Mutating an antibody Fv against chloroplast ribosomal protein L23

The target is the chloroplastic 50S ribosomal protein L23, possibly a single domain of it: MKKIEDSNTLVFIVDLRAGKKKIKDAVKKMYDIQTKKVNTLIRPDGTKKAYVRLTPDYDALDVANKIGII

The starting antibody Fv, with each chain numbered sequentially, is: VH: EVQLVQSGAEVKKPGASVKVSCKASGYDFEKYNIHWVRQAPGQGLEWIGGILVFFGMTFYRRKFQGRVTMTADTSTSTVYMELSSLRSEDTAVYYCARVGTPLSQYFAYWGQGTLVTVSS VL: DVQVTQSPSSLSASVGDRVTITCRSSQSLSSKYYRHQVSWYLHKPGKAPQLLIYEVSNRASGVPDRFSGSGSGTDFTLTISSLQPEDFATYYCQQVYEGQTTFGQGTKVEIK

In silico complex, binder last:
Amino acid sequence: MKKIEDSNTLVFIVDLRAGKKKIKDAVKKMYDIQTKKVNTLIRPDGTKKAYVRLTPDYDALDVANKIGII
Amino acid sequence: EVQLVQSGAEVKKPGASVKVSCKASGYDFEKYNIHWVRQAPGQGLEWIGGILVFFGMTFYRRKFQGRVTMTADTSTSTVYMELSSLRSEDTAVYYCARVGTPLSQYFAYWGQGTLVTVSS
Amino acid sequence: DVQVTQSPSSLSASVGDRVTITCRSSQSLSSKYYRHQVSWYLHKPGKAPQLLIYEVSNRASGVPDRFSGSGSGTDFTLTISSLQPEDFATYYCQQVYEGQTTFGQGTKVEIK
Repeated sequence: MKKIEDSNTLVFIVDLRAGKKKIKDAVKKMYDIQTKKVNTLIRPDGTKKAYVRLTPDYDALDVANKIGII
Repeated sequence: EVQLVQSGAEVKKPGASVKVSCKASGYDFEKYNIHWVRQAPGQGLEWIGGILVFFGMTFYRRKFQGRVTMTADTSTSTVYMELSSLRSEDTAVYYCARVGTPLSQYFAYWGQGTLVTVSS
Repeated sequence: DVQVTQSPSSLSASVGDRVTITCRSSQSLSSKYYRHQVSWYLHKPGKAPQLLIYEVSNRASGVPDRFSGSGSGTDFTLTISSLQPEDFATYYCQQVYEGQTTFGQGTKVEIK
């Protein structure tokens, strides 16, 4: 699984009604990190994934390890 | 002052389910992950899983996958752990625990524990 | 899954003794992403576990300076420099690897 390392991106499962701006703001507030871009995708099983790209001064794999979402 | 207060002791029969609550206070509830750890009689500590409260996103030890569900209710600042298909070996004291920082998995604050007894 | 083994499983000691407990992992924790995720807990019957040391060597708030942690790679230690009456308890190490937490089997420290 190289997506986090290759694109500096965190992956969360979020509420279907959660918008990109709300997710971006929550991640910045909660973890005190800067985000570059948020994309969302609704999977066939009905779950919504959020892809949160971090700015270069943050390491997504390090953050994911610390949170426990690898 | 950070506090985690758990629901009272439970007695269950094999095959039943149990739902333990953990009411949090004294901090920003959604900011910190909550984990569950149990200790069976004469055994060590065993991690069950955790929940990212803000997202409702859970991660479980493989052993418990399919039998455990963790949820959070932000309106009451309460986390729940439900364990189904109970067996006698599930008899244990169950603890909820809060991580030290949002970016950590060490458990700085613990609930008082909930004894779950599974007996025929 | 990471296997975590504590040594010894139990020990008898007197007040004032220096006590060393080791925690060994089946996987190296020397990667920058995995190191510093070793913690130590004290547990007494009828009480919740208590965090002593987090991220290898940091004492938790209110923990006396007789407790210290060290280690790297696969081997980590908890040292109690001068055992006190309140230190008779069971001690657990915790290791986190790939988001999964594993506790050691515990070390019971008893009065000699």

Every structure and binding outcome here comes from a computed prediction, and none has been measured.

1. Should the VL Y34D variant bind the target worse than the starting design? No, it is predicted to bind about the same. In CDR-L1, the tyrosine rests against the target's N65, and the aspartate hydrogen-bonds to that residue instead. An amide can partner either side chain, so the exchange appears even. The starting design remains the incumbent, the best design so far.

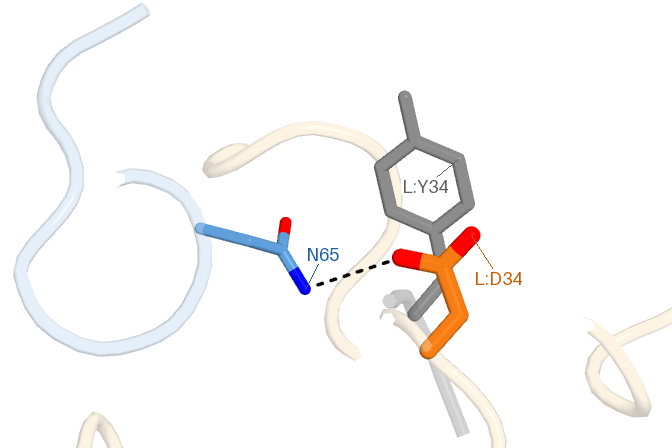
VL Y34D beside target N65, with the old side chain in gray, the new one in orange and the target in blue. Each close-up shows one of several predicted models, with close polar atoms joined by dashes; the text goes by what most predictions agree on, which may be fewer bonds.

2. What is the predicted effect of VL-partnered VH L52F on binding? Strongly negative. The CDR-H2 leucine sits against the target's hydrophobic F12 and I67, and with phenylalanine there is no reliable bound structure. Both side chains are nonpolar, which suggests the trouble is fitting a larger, flat ring into the leucine's space.

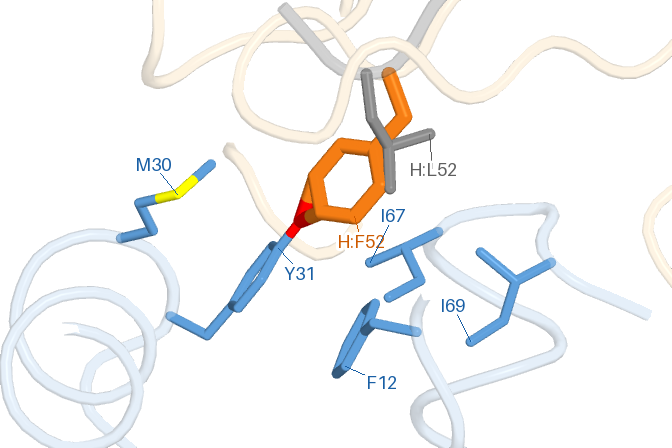
VH L52F with target F12, M30, Y31, I67 and I69.

3. Is the VH L52H variant going to bind worse? Yes, the prediction is worse than for the incumbent. Histidine puts a polar ring where leucine meets target F12 and I67, and the complex cannot be placed with confidence. Its shape and its polarity are both plausible mismatches for this greasy patch.

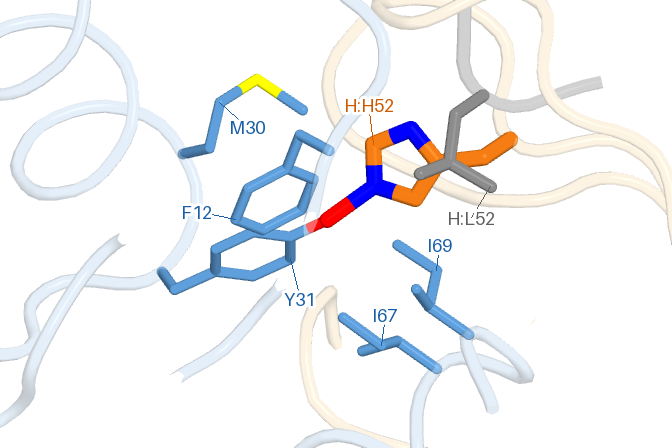
VH L52H with target F12, M30, Y31, I67 and I69.

4. Should VH F55V together with VL Y33R bind worse than the incumbent? Yes, the pair is expected to bind worse. VH F55, in CDR-H2, covers target F12, V14 and M30. VL Y33, in CDR-L1, hydrogen-bonds to target D59 and lies along D59, L61 and D62. The new contacts are uncertain. Losing aromatic surface is a likely cost, even with acidic partners available for arginine, but the blame cannot be divided between the mutations.

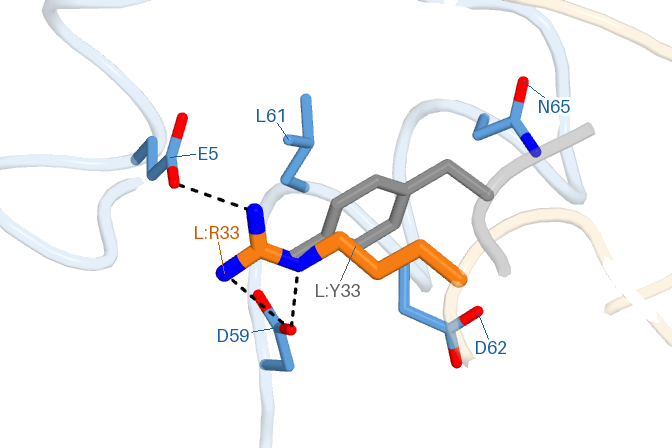
VL Y33R with target E5, D59, L61, D62 and N65.

5. What does VH F55Y do to predicted binding? The effect is strongly negative. Tyrosine adds only a hydroxyl to the ring that contacts target F12, V14 and M30, yet no dependable binding mode emerges. The hydroxyl may crowd these nonpolar neighbors or be buried without a hydrogen-bond partner.

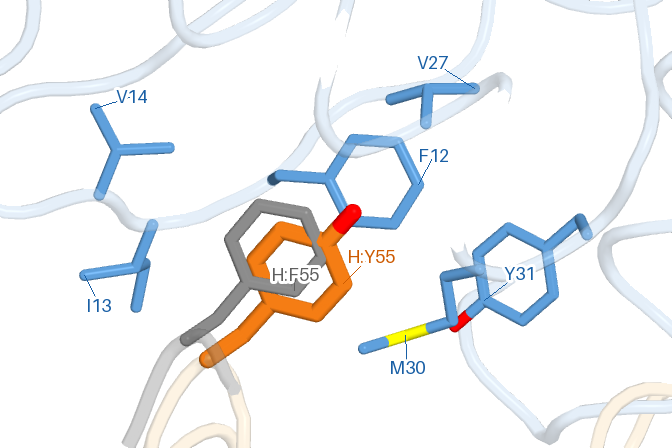
VH F55Y with target residues including F12, V14 and M30.

6. Is the variant with VH M57L and VH F59M going to bind worse? Yes, far worse by prediction. In CDR-H2, M57 lies across target F12, I13 and I69, while F59 only grazes target I67 and G68. Neither replacement can be located reliably. Branched leucine may fail to follow methionine's flexible reach, though this trial cannot separate the two mutations.

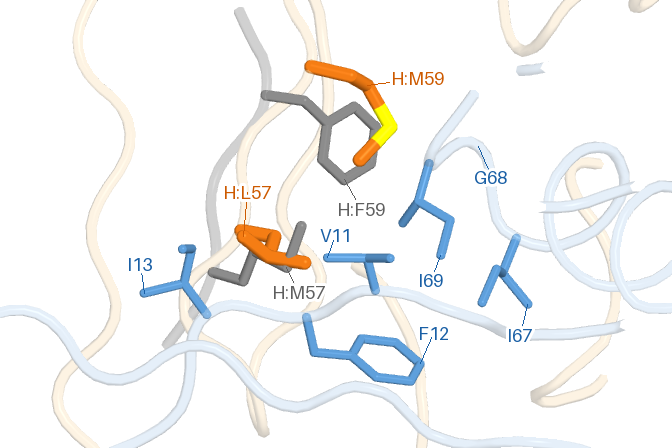
VH M57L and F59M with target V11, F12, I13, I67, G68 and I69.

7. Should VH S104Y bind worse than the incumbent? Yes, it is predicted to be much worse. This small CDR-H3 serine just brushes target K66, and the tyrosine variant has no trustworthy pose. A residue with little contact can still have little room, and a large ring may disturb the loop or its approach to the target.

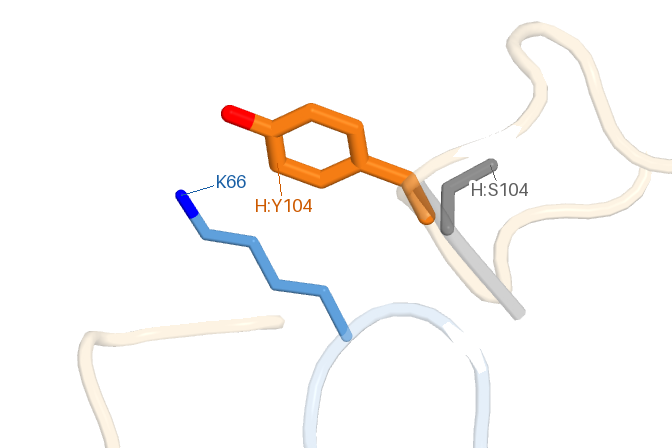
VH S104Y beside target K66.

8. What is the computed effect of VH F59T on binding? Neutral. Where phenylalanine skims target I67 and G68, threonine hydrogen-bonds to the G68 backbone and contacts I70. Elsewhere, VH F55 reaches target Y31, and the backbones of VH Q105 and VL E98 hydrogen-bond to target K66 and N65, respectively. However, VH L52 leaves target F12, and target D59 loses its salt bridge with VL K32 and its hydrogen bond with VL Y33. Gains and losses seem to cancel, and the incumbent stays.

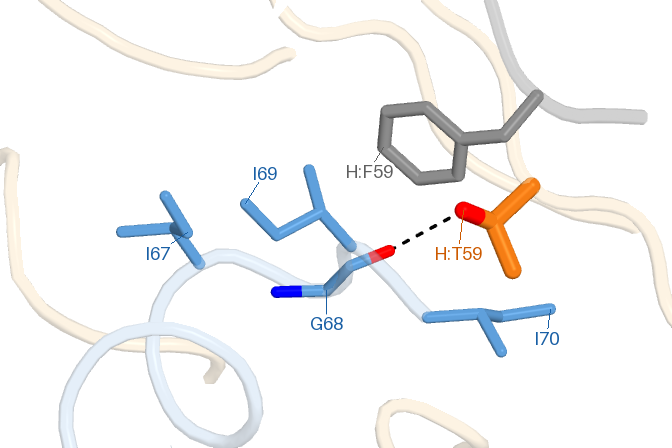
VH F59T with target I67, G68, I69 and I70.

9. Is VH L52M going to bind worse? Yes, modelled binding is worse. Methionine keeps leucine's contact with target F12 but trades I67 for I69. Meanwhile, VH M57 loses its own contact with I69, and the salt bridge from VL K32 to target D59 disappears. Taken with the two ring substitutions, this suggests that the site prefers leucine's compact, branched shape, and that hydrophobicity alone is not enough.

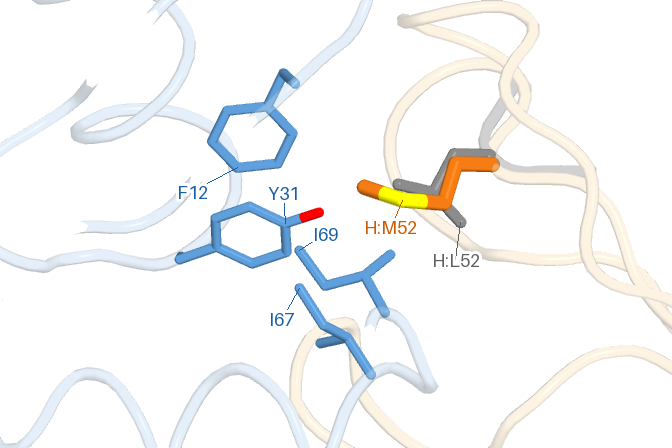
VH L52M with target F12, Y31, I67 and I69.

10. Should VH F55M bind worse than the incumbent? Yes, it is expected to be far worse. Phenylalanine's fit against target F12, V14 and M30 gives way to an uncertain complex. Methionine is nonpolar but lacks the ring, while tyrosine has the ring but adds polarity, so the site appears to need both properties.

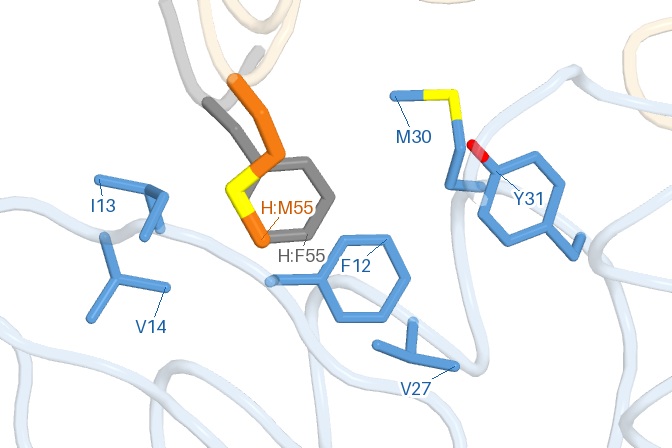
VH F55M with target residues including F12, V14 and M30.

11. What is the predicted effect of combining VH S104M with VL Y34F? Strongly negative. The serine lightly touches target K66 and the tyrosine leans on target N65, but their replacements cannot be confidently placed. Since VL 34 tolerates aspartate and VH 104 fares badly with tyrosine, added bulk at 104 is the likelier cause, although neither mutation is tested alone.

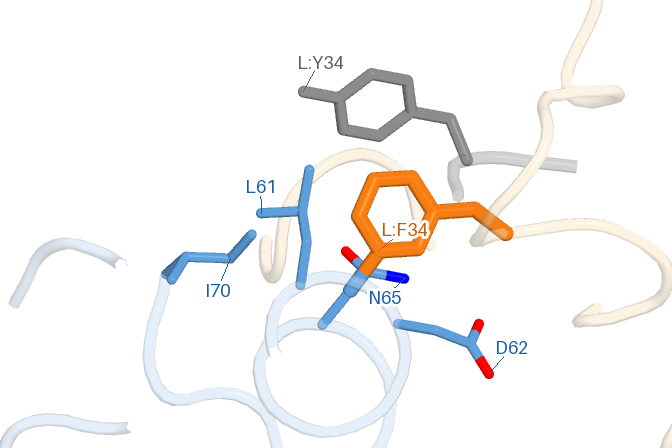
VL Y34F with target L61, D62, N65 and I70.

12. Is VH F54W going to bind worse? No, it is predicted to bind better. The CDR-H2 phenylalanine contacts A26 and M30 on a target helix. Tryptophan keeps both and extends to target K22 and I23, so its broader ring probably helps by covering another helical turn. VH D28, in CDR-H1, also gains a salt bridge with target K29, and VH F55 picks up target Y31. This variant becomes the incumbent.

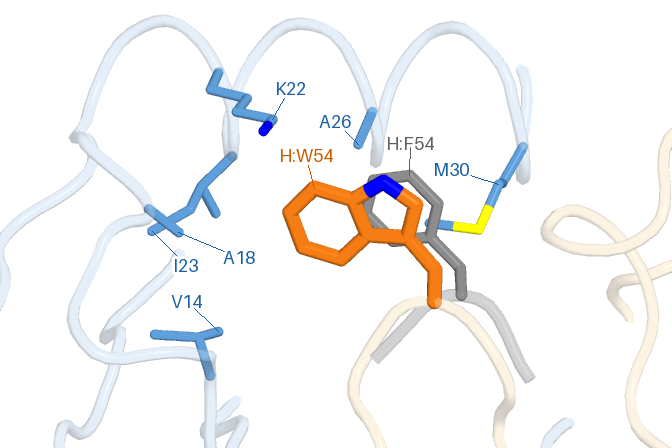
VH F54W with target residues including K22, I23, A26 and M30.

13. Should VH M57Q with VH T58A bind worse than the new incumbent? No, the pair is expected to bind better. Methionine touches target F12, I13 and I69, whereas glutamine keeps only I13 and adds a hydrogen bond to its backbone. VH 58 makes no consistent target contact before or after, and VH F55 loses target Y31. An amide pairing with a strand's backbone is a plausible source of the gain, but an indirect effect of alanine on CDR-H2 cannot be excluded. Both mutations carry forward.

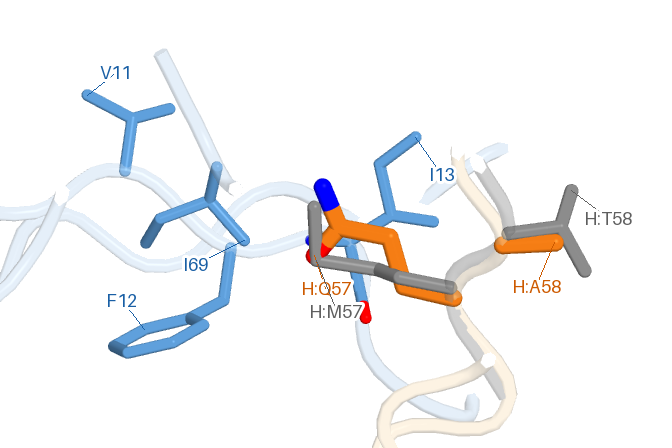
VH M57Q and T58A with target V11, F12, I13 and I69.

14. What is the effect of the reversion VH W54F on predicted binding? Negative. The smaller ring retains target A26 and M30 but gives up K22 and I23, and VH P102 in CDR-H3 loses contact with target M30. New hydrogen bonds from the backbones of VL Y33, E98 and G99 to target N65 apparently do not compensate. This supports the value of covering the helix, and tryptophan stays.

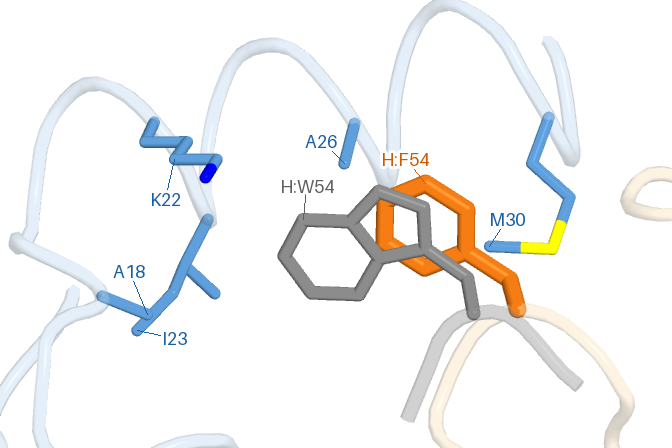
VH W54F with target A18, K22, I23, A26 and M30.

15. Is VH W54F plus VH S104N going to bind worse? Yes, the computed result is far worse. Phenylalanine again loses target K22 and I23, while asparagine, like serine, hardly meets target K66. Target D59 also loses its salt bridge with VL K32 and its hydrogen bond with VL Y33. The drop exceeds that of W54F alone, pointing to an added cost from S104N. Its own contacts do not explain this, though a larger side chain might shift how the Fv sits.

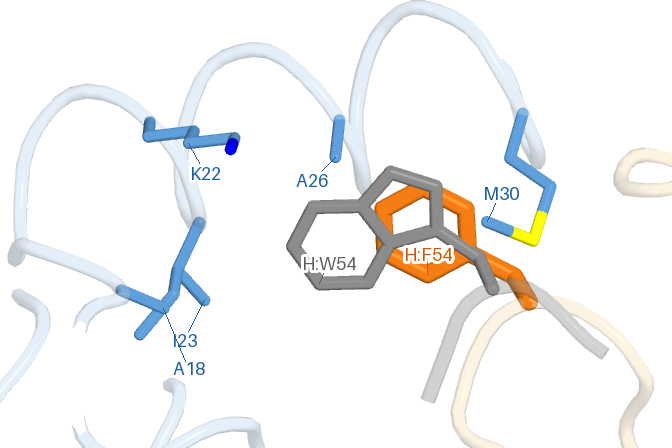
VH W54F, one of this trial's two mutations, with target A18, K22, I23, A26 and M30.

16. Should VL V38F bind worse than the incumbent? No, it is predicted to bind better. Neither side chain at this CDR-L1 position makes a lasting contact with the target. Elsewhere, VH L103 in CDR-H3 gains contact with target K66, and VL Y34 gains a hydrogen bond to target N65. The benefit looks indirect, perhaps because the larger ring supports the contacting loops. The mutation joins the incumbent.

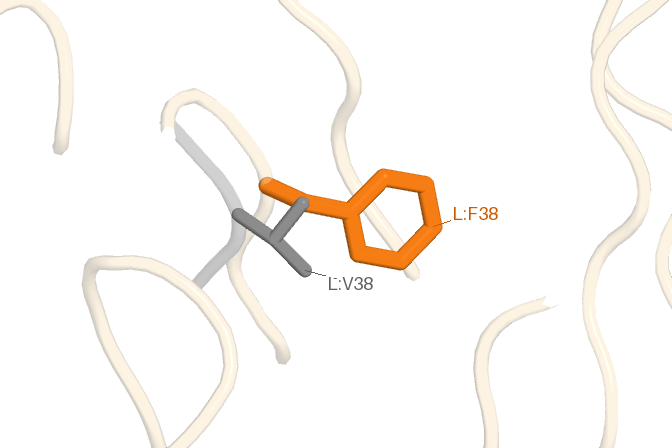
VL V38F, with no target residue near enough to be drawn.

17. What is the modelled effect of VH F59V on binding? Neutral. Phenylalanine now rests on target G68, while valine makes only glancing contact with G68 and I69. As with threonine, losing the ring makes little difference, suggesting that it contributes little. The incumbent is unchanged.

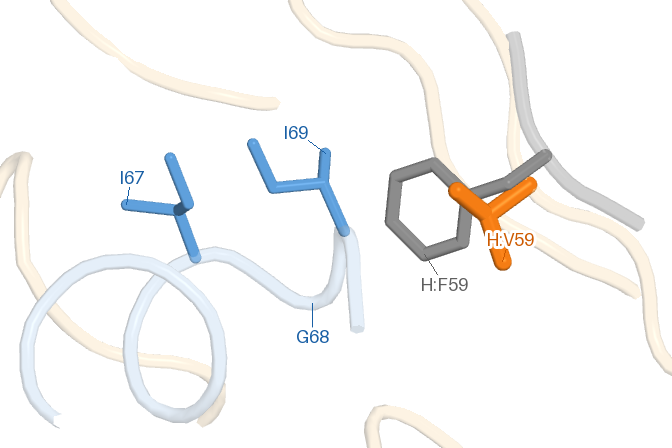
VH F59V with target I67, G68 and I69.

The best design overall carries VH F54W, M57Q and T58A together with VL V38F. Its interface is confidently modelled, and it is predicted to bind far better than the starting design.

Its sequence is: VH: EVQLVQSGAEVKKPGASVKVSCKASGYDFEKYNIHWVRQAPGQGLEWIGGILVWFGQAFYRRKFQGRVTMTADTSTSTVYMELSSLRSEDTAVYYCARVGTPLSQYFAYWGQGTLVTVSS VL: DVQVTQSPSSLSASVGDRVTITCRSSQSLSSKYYRHQFSWYLHKPGKAPQLLIYEVSNRASGVPDRFSGSGSGTDFTLTISSLQPEDFATYYCQQVYEGQTTFGQGTKVEIK

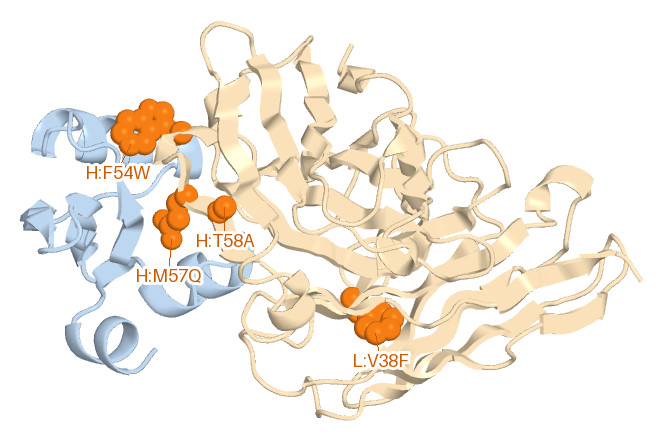
The whole final complex, with the target in pale blue, the binder in pale orange and the side chains that differ from the start as orange spheres.

For this target, the predictions favor a closely fitted hydrophobic center in CDR-H2. That means leucine at VH 52 against target F12, I67 and I69, phenylalanine at VH 55 against target F12, V14 and M30, and tryptophan at VH 54 along the target helix from K22 to M30. Beside them, glutamine at VH 57, tested only with alanine at VH 58, hydrogen-bonds to the backbone of target I13. In CDR-H3, VH P102 and L103 add nonpolar contact with target Y31, and L103 also reaches K66 and I67.

Around that center, the favored design makes polar contacts: VH D28 with target K29, VH N33 with the backbone of target I67, VL K32 and Y33 with target D59, and VL Y34 with target N65. It keeps a small serine at VH 104, whose backbone hydrogen-bonds to that of target K66, and a phenylalanine at VL 38 that seems to help indirectly.

The predictions leave some freedom at VH 59, which accepts threonine or valine, and at VL 34, which accepts aspartate. They argue against rings or methionine at VH 52, a return to the smaller ring at VH 54, even conservative replacements at VH 55, and larger side chains at VH 104.